Researcher: The target is ribosomal RNA large subunit methyltransferase H, from Pseudomonadota.

Target sequence: MKITLGVIGKCKAGSPEGEIIARYAERMKWTLNIREKDNASQQDEARFLQFCIAPGAKVVVLDERGKNISSPELAGIVENWMLSGCSEICFLIGGADGHLDSTRQKADLLLSFGRLTLPHILMRAVLTEQIYRIETIIGGHPYHRA

Starting binder: SEAREWLENLAKLLEKSLKEEYPEEEDVHVEILEMGDDYMIVRLIAGKLVWIFRFEIDDYGPLSIEQLEYYIN

A model of the two together, with the target as the first chain:
Amino acid sequence: MKITLGVIGKCKAGSPEGEIIARYAERMKWTLNIREKDNASQQDEARFLQFCIAPGAKVVVLDERGKNISSPELAGIVENWMLSGCSEICFLIGGADGHLDSTRQKADLLLSFGRLTLPHILMRAVLTEQIYRIETIIGGHPYHRA
Amino acid sequence: SEAREWLENLAKLLEKSLKEEYPEEEDVHVEILEMGDDYMIVRLIAGKLVWIFRFEIDDYGPLSIEQLEYYIN
């Protein structure tokens, strides 16, 4: 599985989110690719984020309006996509002003971290942790070996 | 311990980055509420916004992150 994160806000060298992500990237079996853009107008941000979407990829948009689901539930959704032939998932993290409707409309899943409101610096790190958790859930199930 | 030192450094990095995210806020800082050998509980403050996180070195991964609270003061 190839995972692409499209993120508004560049991660600086030595940043906490960069340090956290590095610890997961070393352990992940799935390919993780992170594409970043500095804050800009919502239009320019949306154009960048939508450009991150590869043809045929499933699109997950992180948005406060999205579904609040558990890690096992998200793993189930991703596993179903894999069984249907999906080889790439694109996760989109918007800027401080959120997403345009045109970006949300691209979503195959609109995802929320629920009642949790995160400082933006932690969004990509928490998302990376969740992706690692769902990878281990999918990879650890007996059906993969049967 | 190496885990504790890494977590202490992470708290400092979080404060620096939080100040960069909220450059117009006067009160932006990180408080360590609890520090163990392999976990910490920290409060992140940006003006009226407050988050409480637990960071722990996970046996199955390099780190686990849990948001315990979020509120507006």

Modeller: All structures and binding effects here are computed, and would need confirming by experiment.

Researcher: The first step is Leu44 to Asn, in the binder's second strand, where leucine grazes target Pro119 and Leu122. Would the binder be expected to hold on more firmly?

Modeller: No, less firmly, so the starting design remains the parent sequence. Asn44 makes no lasting target contact, and binder Pro62 loses a backbone hydrogen bond to target Arg23. A polar amide probably suits this nonpolar spot poorly.

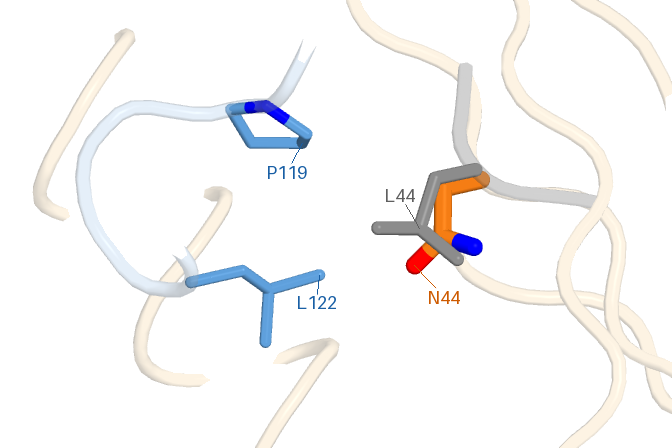
Leu44 to Asn near Pro119 and Leu122, with the old side chain gray, the new one orange and target residues blue. Dashes in these pictures mark polar contacts in a single prediction; the text goes by what most predictions agree on, which may be fewer bonds.

Researcher: Next come Leu10 to Asn and Leu18 to Arg, in the binder's helix. Leu10 rests on target Pro16 and Ile20, while Leu18 brushes Pro119 and Ile121. Is predicted binding tighter or looser?

Modeller: Much looser, with no reliable placement on the target. Both put polar groups against hydrophobic surface, so either could be responsible.

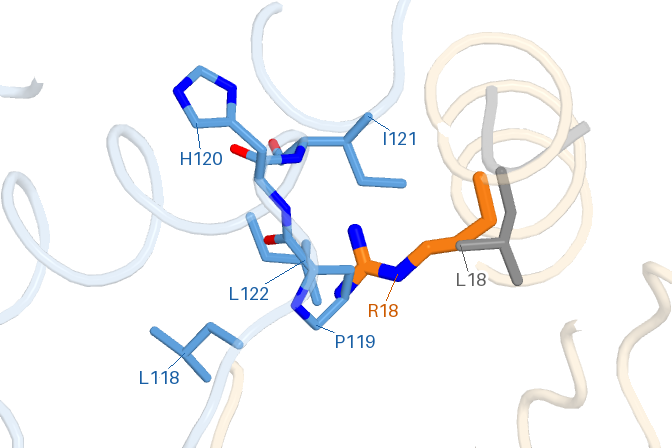
Leu18 to Arg, overlaid on the parent's pose, near target Pro119 and Ile121.

Researcher: Take Leu63 to Met with Tyr70 to Ala, in the fourth strand. Leu63 contacts target Ile20 and its backbone hydrogen-bonds to Tyr24; Tyr70 leans on Thr117. Is predicted affinity intact?

Modeller: No, it drops sharply, and the binding mode becomes uncertain. Methionine is more flexible and alanine removes a ring, but their effects cannot be separated.

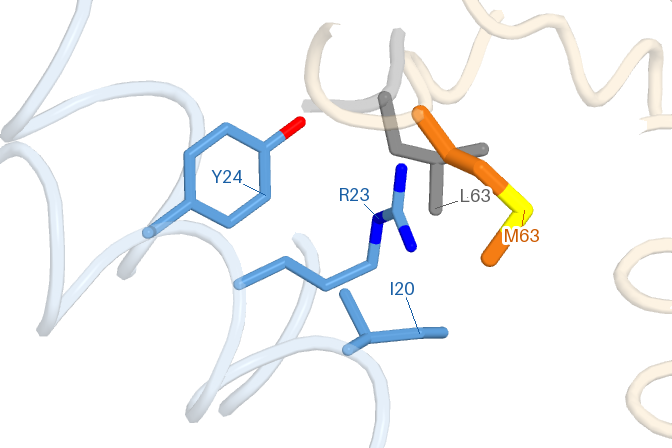
Leu63 to Met, overlaid on the parent's pose, beside target Ile20, Arg23 and Tyr24.

Researcher: Would Leu13 to Phe with Ile65 to Gln give a firmer modelled hold? Helical Leu13 touches target Pro16. Ile65, in the fourth strand, lies against Ile20 and Glu129, with a backbone hydrogen bond to the latter.

Modeller: No, a far weaker one, without a trustworthy pose. The ring may crowd Pro16, or glutamine may cover Ile20 poorly.

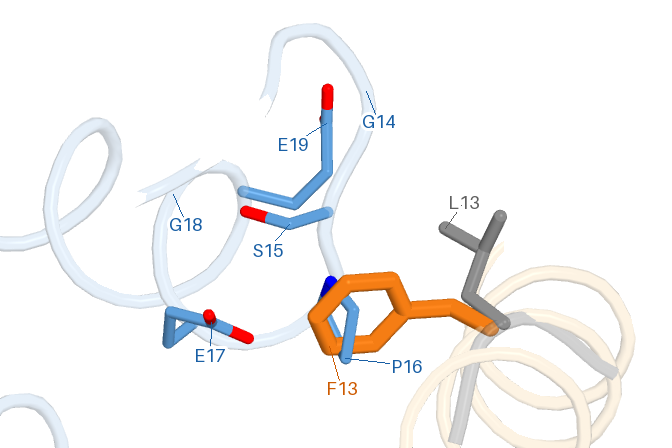
Leu13 to Phe, overlaid on the parent's pose, near target Gly14, Pro16 and Glu19.

Researcher: Consider Pro62 to Asp. This fourth-strand proline sits against target Arg23, Tyr24 and Arg27, its backbone hydrogen-bonding to Arg23. Tighter or looser in the prediction?

Modeller: Tighter, and this becomes the parent sequence. Asp62 forms a salt bridge with target Arg27 and a hydrogen bond with Tyr132, while binder Gly61 takes over the bond to Arg23. The carboxylate likely helps by pairing with polar groups that proline's ring can only touch.

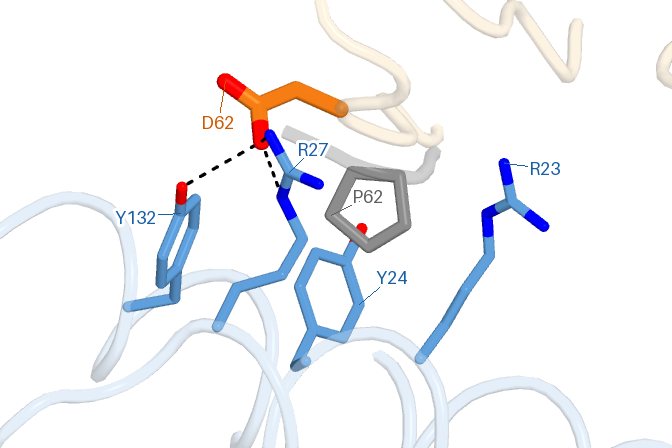
Pro62 to Asp among target Arg23, Tyr24, Arg27 and Tyr132.

Researcher: Does predicted affinity survive Leu13 to Ala with Glu21 to Arg? Leu13 meets target Gly14 and Pro16. Glu21, also helical, nestles against Pro119, His120 and Ile121, hydrogen-bonding to the backbone of the last two.

Modeller: No, it falls steeply, and no pose is convincing. Backbone NH groups need an acceptor, which arginine's side chain cannot supply, though Ala13 may contribute too.

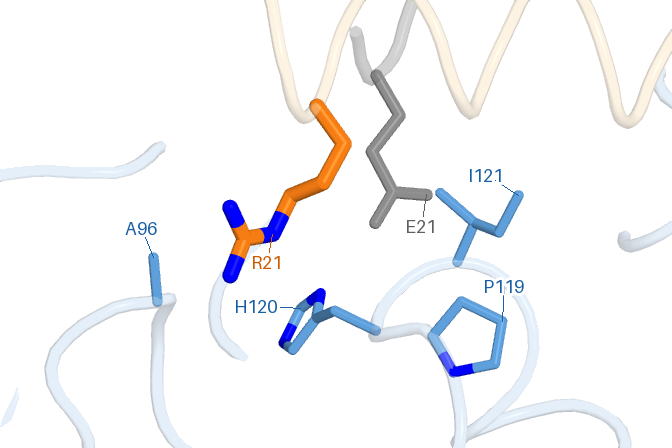
Glu21 to Arg beside target Pro119, His120 and Ile121.

Researcher: Suppose Glu21 to Arg comes with Leu63 to Phe instead. Glu21 has those same bonds, and Leu63 now touches target Ile20, Arg23 and Tyr24. Is the expected grip firmer?

Modeller: No, far less firm, again with uncertain placement. The shared Arg21 is the natural suspect, but phenylalanine might also be too bulky.

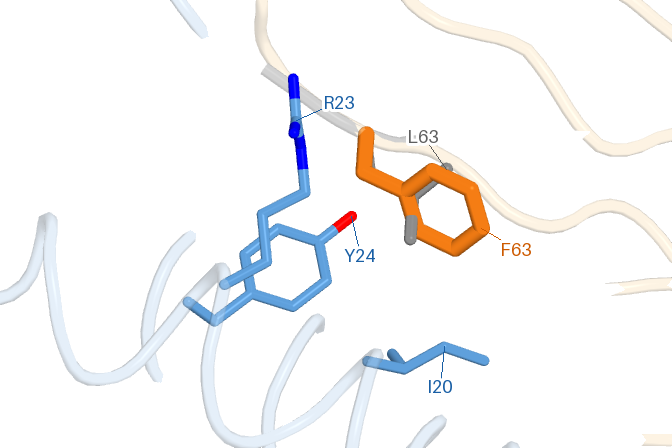
Leu63 to Phe beside target Ile20, Arg23 and Tyr24.

Researcher: What about Phe53 to Lys? This third-strand ring covers target Leu118, Pro119 and Leu122. Is the variant modelled as tighter or looser?

Modeller: Much looser, and no dependable complex emerges. Lysine presumably brings an unpartnered charge into a hydrophobic patch while giving up the ring's broad contact.

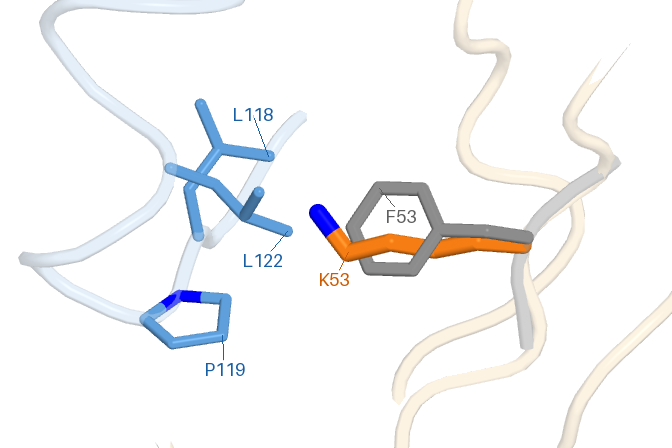
Phe53 to Lys, overlaid on the parent's pose, facing target Leu118, Pro119 and Leu122.

Researcher: Ser64, in the fourth strand, only skims target Tyr24 and Glu129. Does Ser64 to Trp leave computed affinity unchanged?

Modeller: No, it increases, and Trp64 joins the parent sequence. The indole lies against target Arg133, His144 and Arg145, probably filling space serine cannot reach; aromatic faces suit arginine well. Binder Glu56 also gains a salt bridge with Arg145, although binder Arg54 comes close to that same positive charge.

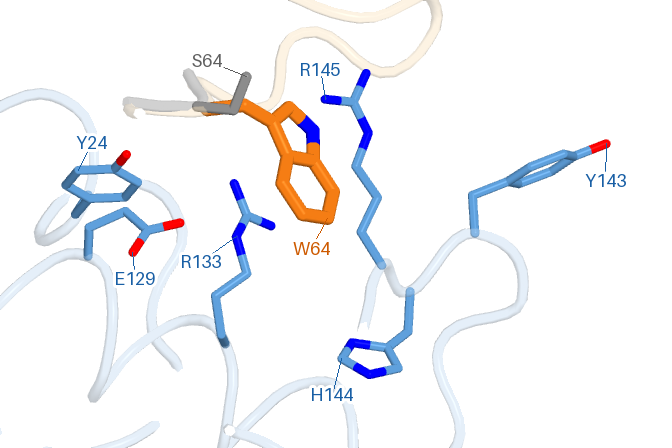
Ser64 to Trp near target Arg133, His144 and Arg145.

Researcher: Now Asp62 to Phe with Trp64 to Asp. Asp62 pairs with target Arg27 and Tyr132, and Trp64 has the contacts just described. Would the predicted hold be firmer?

Modeller: No, much weaker. Phe62 touches target Tyr132 and Arg133, but the Arg27 bridge is gone, as is binder Glu56's bridge to Arg145. Asp64 pairs with Arg133 yet sits near the negative Glu129. Acid and ring apparently cannot trade places.

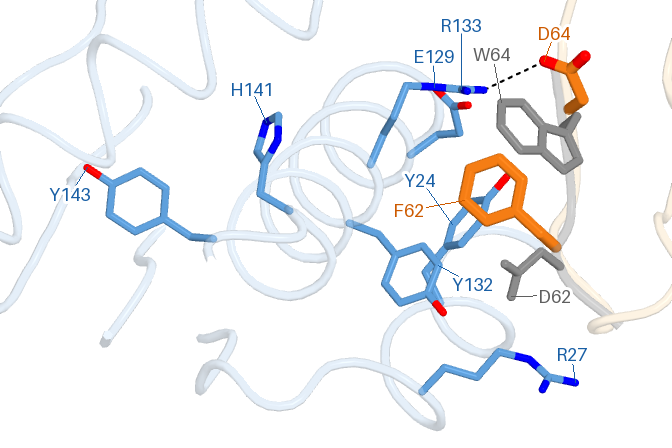
Asp62 to Phe and Trp64 to Asp near target Arg27, Glu129, Tyr132 and Arg133.

Researcher: The next step combines Ser17 to Ala and Tyr70 to Gln. Helical Ser17 touches target Pro16 and Ile121, and Tyr70 rests on Thr117. Is modelled binding tighter or looser?

Modeller: Tighter, and both are carried forward. Ala17 keeps the same nonpolar neighbours, which may prefer it to a hydroxyl. Gln70 reaches target Leu116 and hydrogen-bonds to Thr117. Either could supply the gain.

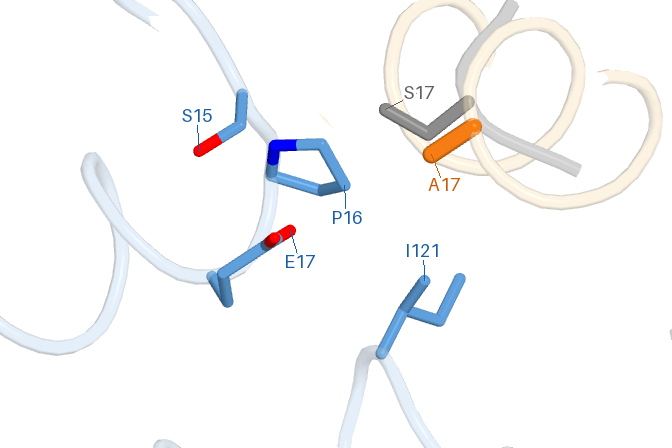
Ser17 to Ala near target Pro16 and Ile121.

Researcher: In the third strand, Phe53 covers target Leu118, Pro119 and Leu122, and Glu56 pairs with Arg145. Do Phe53 to Trp and Glu56 to Gln preserve predicted affinity?

Modeller: No, it drops. Trp53 keeps target Leu118 and Leu122 but trades Pro119 for Val126, and neutral Gln56 finds no stable partner. The lost salt bridge or the larger ring could explain it.

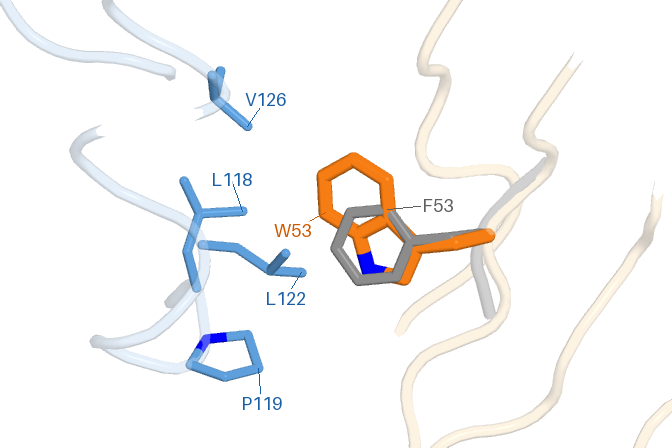
Phe53 to Trp among target Leu118, Pro119, Leu122 and Val126.

Researcher: Would Tyr60 to Trp with Leu63 to Lys be predicted to grip more firmly? Tyr60, in a loop, hydrogen-bonds through its backbone to target Arg27. Leu63 lies on Ile20, Arg23 and Tyr24.

Modeller: No, less firmly. Trp60 has no persistent contact. Lys63 keeps target Ile20 and bridges to Glu19, but leaves Arg23 and Tyr24, and the binder helix's contacts shift. The new bridge seemingly cannot offset those changes.

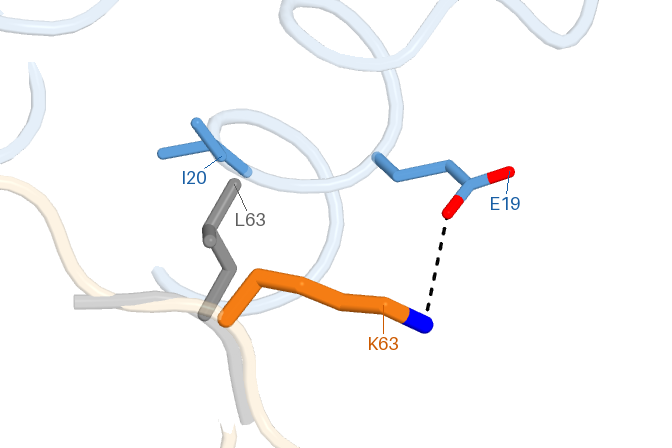
Leu63 to Lys near target Glu19 and Ile20, with the old binder overlaid on the new pose.

Researcher: Then Leu13 to Val, alone, where leucine touches target Pro16. Tighter or looser, as computed?

Modeller: Much looser. Val13 still touches Pro16, and binder Ile72 even gains target Leu116, so the contacts do not explain the loss.

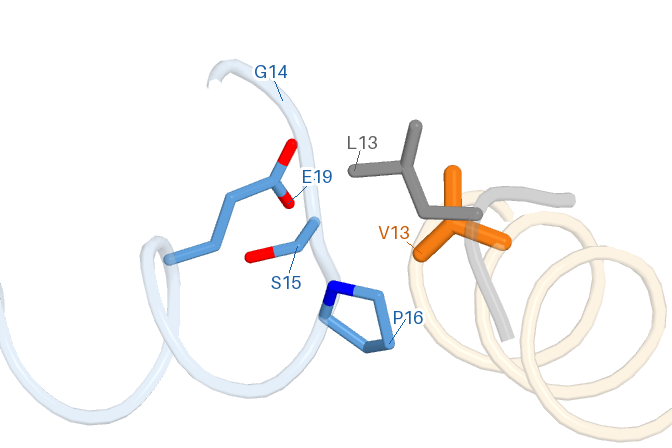
Leu13 to Val near target Gly14, Ser15 and Pro16.

Researcher: Is expected affinity intact after Trp6 to Leu with Gln67 to Met? Helical Trp6 lies across target Glu19 and Arg23. Gln67, in the fourth strand, touches Leu116 and hydrogen-bonds to Thr117's backbone.

Modeller: No, it falls greatly. Leu6 hardly reaches target Arg23, which also loses binder Ile57 and Leu63. Met67 only brushes Phe113, Gly114 and Leu118. Losing either the ring or the hydrogen bond might matter.

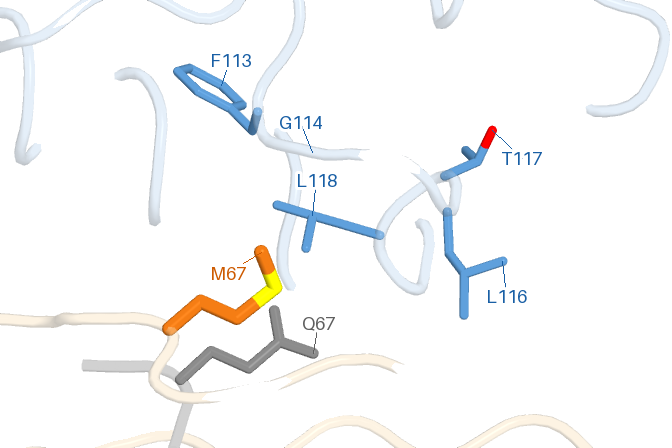
Gln67 to Met near target Phe113, Leu116, Thr117 and Leu118.

Researcher: And Leu13 to Gly with Gln67 to Leu, again changing the residues on target Pro16 and on Leu116 and Thr117? Would the modelled hold be firmer?

Modeller: Yes, and both enter the parent sequence. Gly13 scarcely meets Pro16, and Leu67 grazes target Phe113 and Leu118. Elsewhere, binder Ile65 gains a backbone hydrogen bond to Arg133, Gln70 reaches Gly114, and Ile72 reaches Leu116. The binder may settle differently, but neither replacement can be credited alone. Gln67's hydrogen bond looks dispensable, which casts suspicion on Leu6 in the previous step.

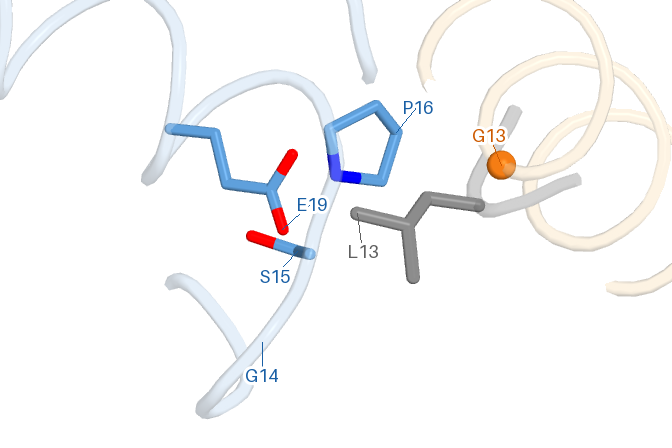
Leu13 to Gly near target Gly14, Ser15 and Pro16.

Researcher: Take Glu21 to Ala with Asp62 to Ala. Glu21 bonds to the backbone of target His120 and Ile121, and Asp62 to Arg27 and Tyr132. Is predicted binding tighter or looser?

Modeller: Far looser. Ala21 just grazes target Ile121, and Ala62 touches Tyr143 instead. Removing both carboxylates probably costs two polar anchors, in unknown proportions.

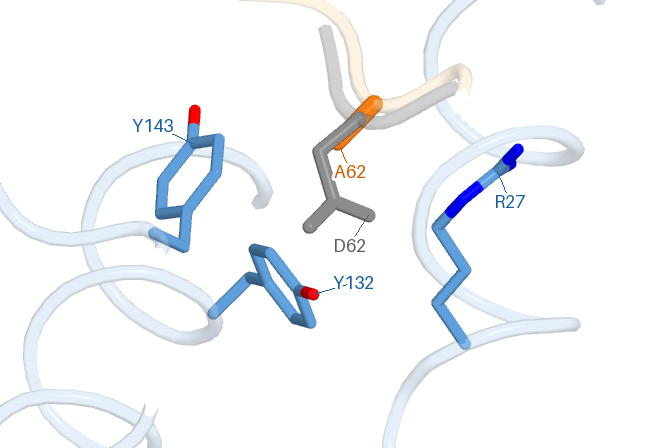
Asp62 to Ala near target Arg27, Tyr132 and Tyr143.

Researcher: Do Trp6 to Gln and Glu66 to His maintain computed affinity? Trp6 covers target Glu19 and Arg23, while fourth-strand Glu66 lightly touches Arg133.

Modeller: No, it drops heavily. Gln6 only skims Arg23, His66 has no consistent contact, and binder Leu10 and Leu14 lose target Ile20 and Pro16, respectively. Trp6 may help seat the helix, though neither of its replacements comes alone.

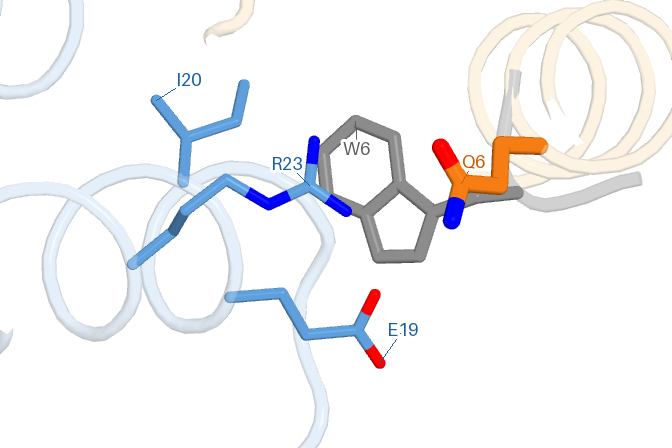
Trp6 to Gln beside target Glu19, Ile20 and Arg23.

Researcher: Which design is best overall?

Modeller: The one carrying Gly13, Ala17, Asp62, Trp64, Leu67 and Gln70. It is predicted to bind far better than the start, with a confidently modelled interface.

Final binder: SEAREWLENLAKGLEKALKEEYPEEEDVHVEILEMGDDYMIVRLIAGKLVWIFRFEIDDYGDLWIELLEQYIN

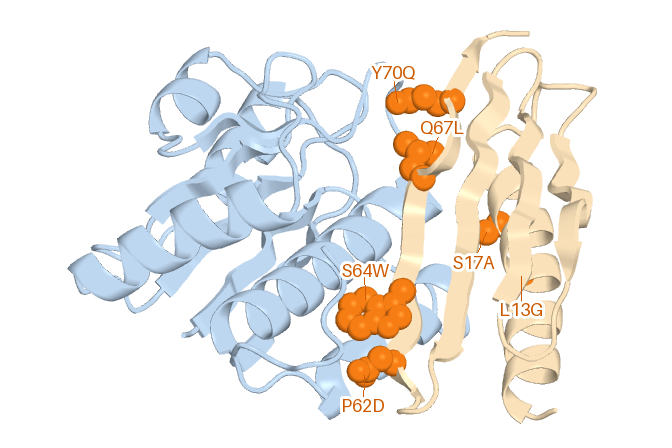
The final complex, with the target pale blue, the binder pale orange and side chains that differ from the start as orange spheres.

Researcher: What does this target want from a binder?

Modeller: The predictions favor nonpolar cover for two target patches: binder Leu10, Leu63 and Ile65 around Ile20, and Ala17, Leu18, Trp51 and Phe53 along Leu118 to Leu122. They favor acids with specific partners: binder Glu21 at the His120 and Ile121 backbone, Asp62 at Arg27 and Tyr132, and perhaps Glu56 at Arg145. Large aromatics suit the target's arginines, with Trp6 on Arg23 and Trp64 on Arg133 and Arg145.

They disfavor polar or charged replacements at binder positions 44 and 53, valine at 13, and variants that remove those acids or tryptophans. Much of this rests on paired replacements, so the clearest single gains are Asp62 and Trp64.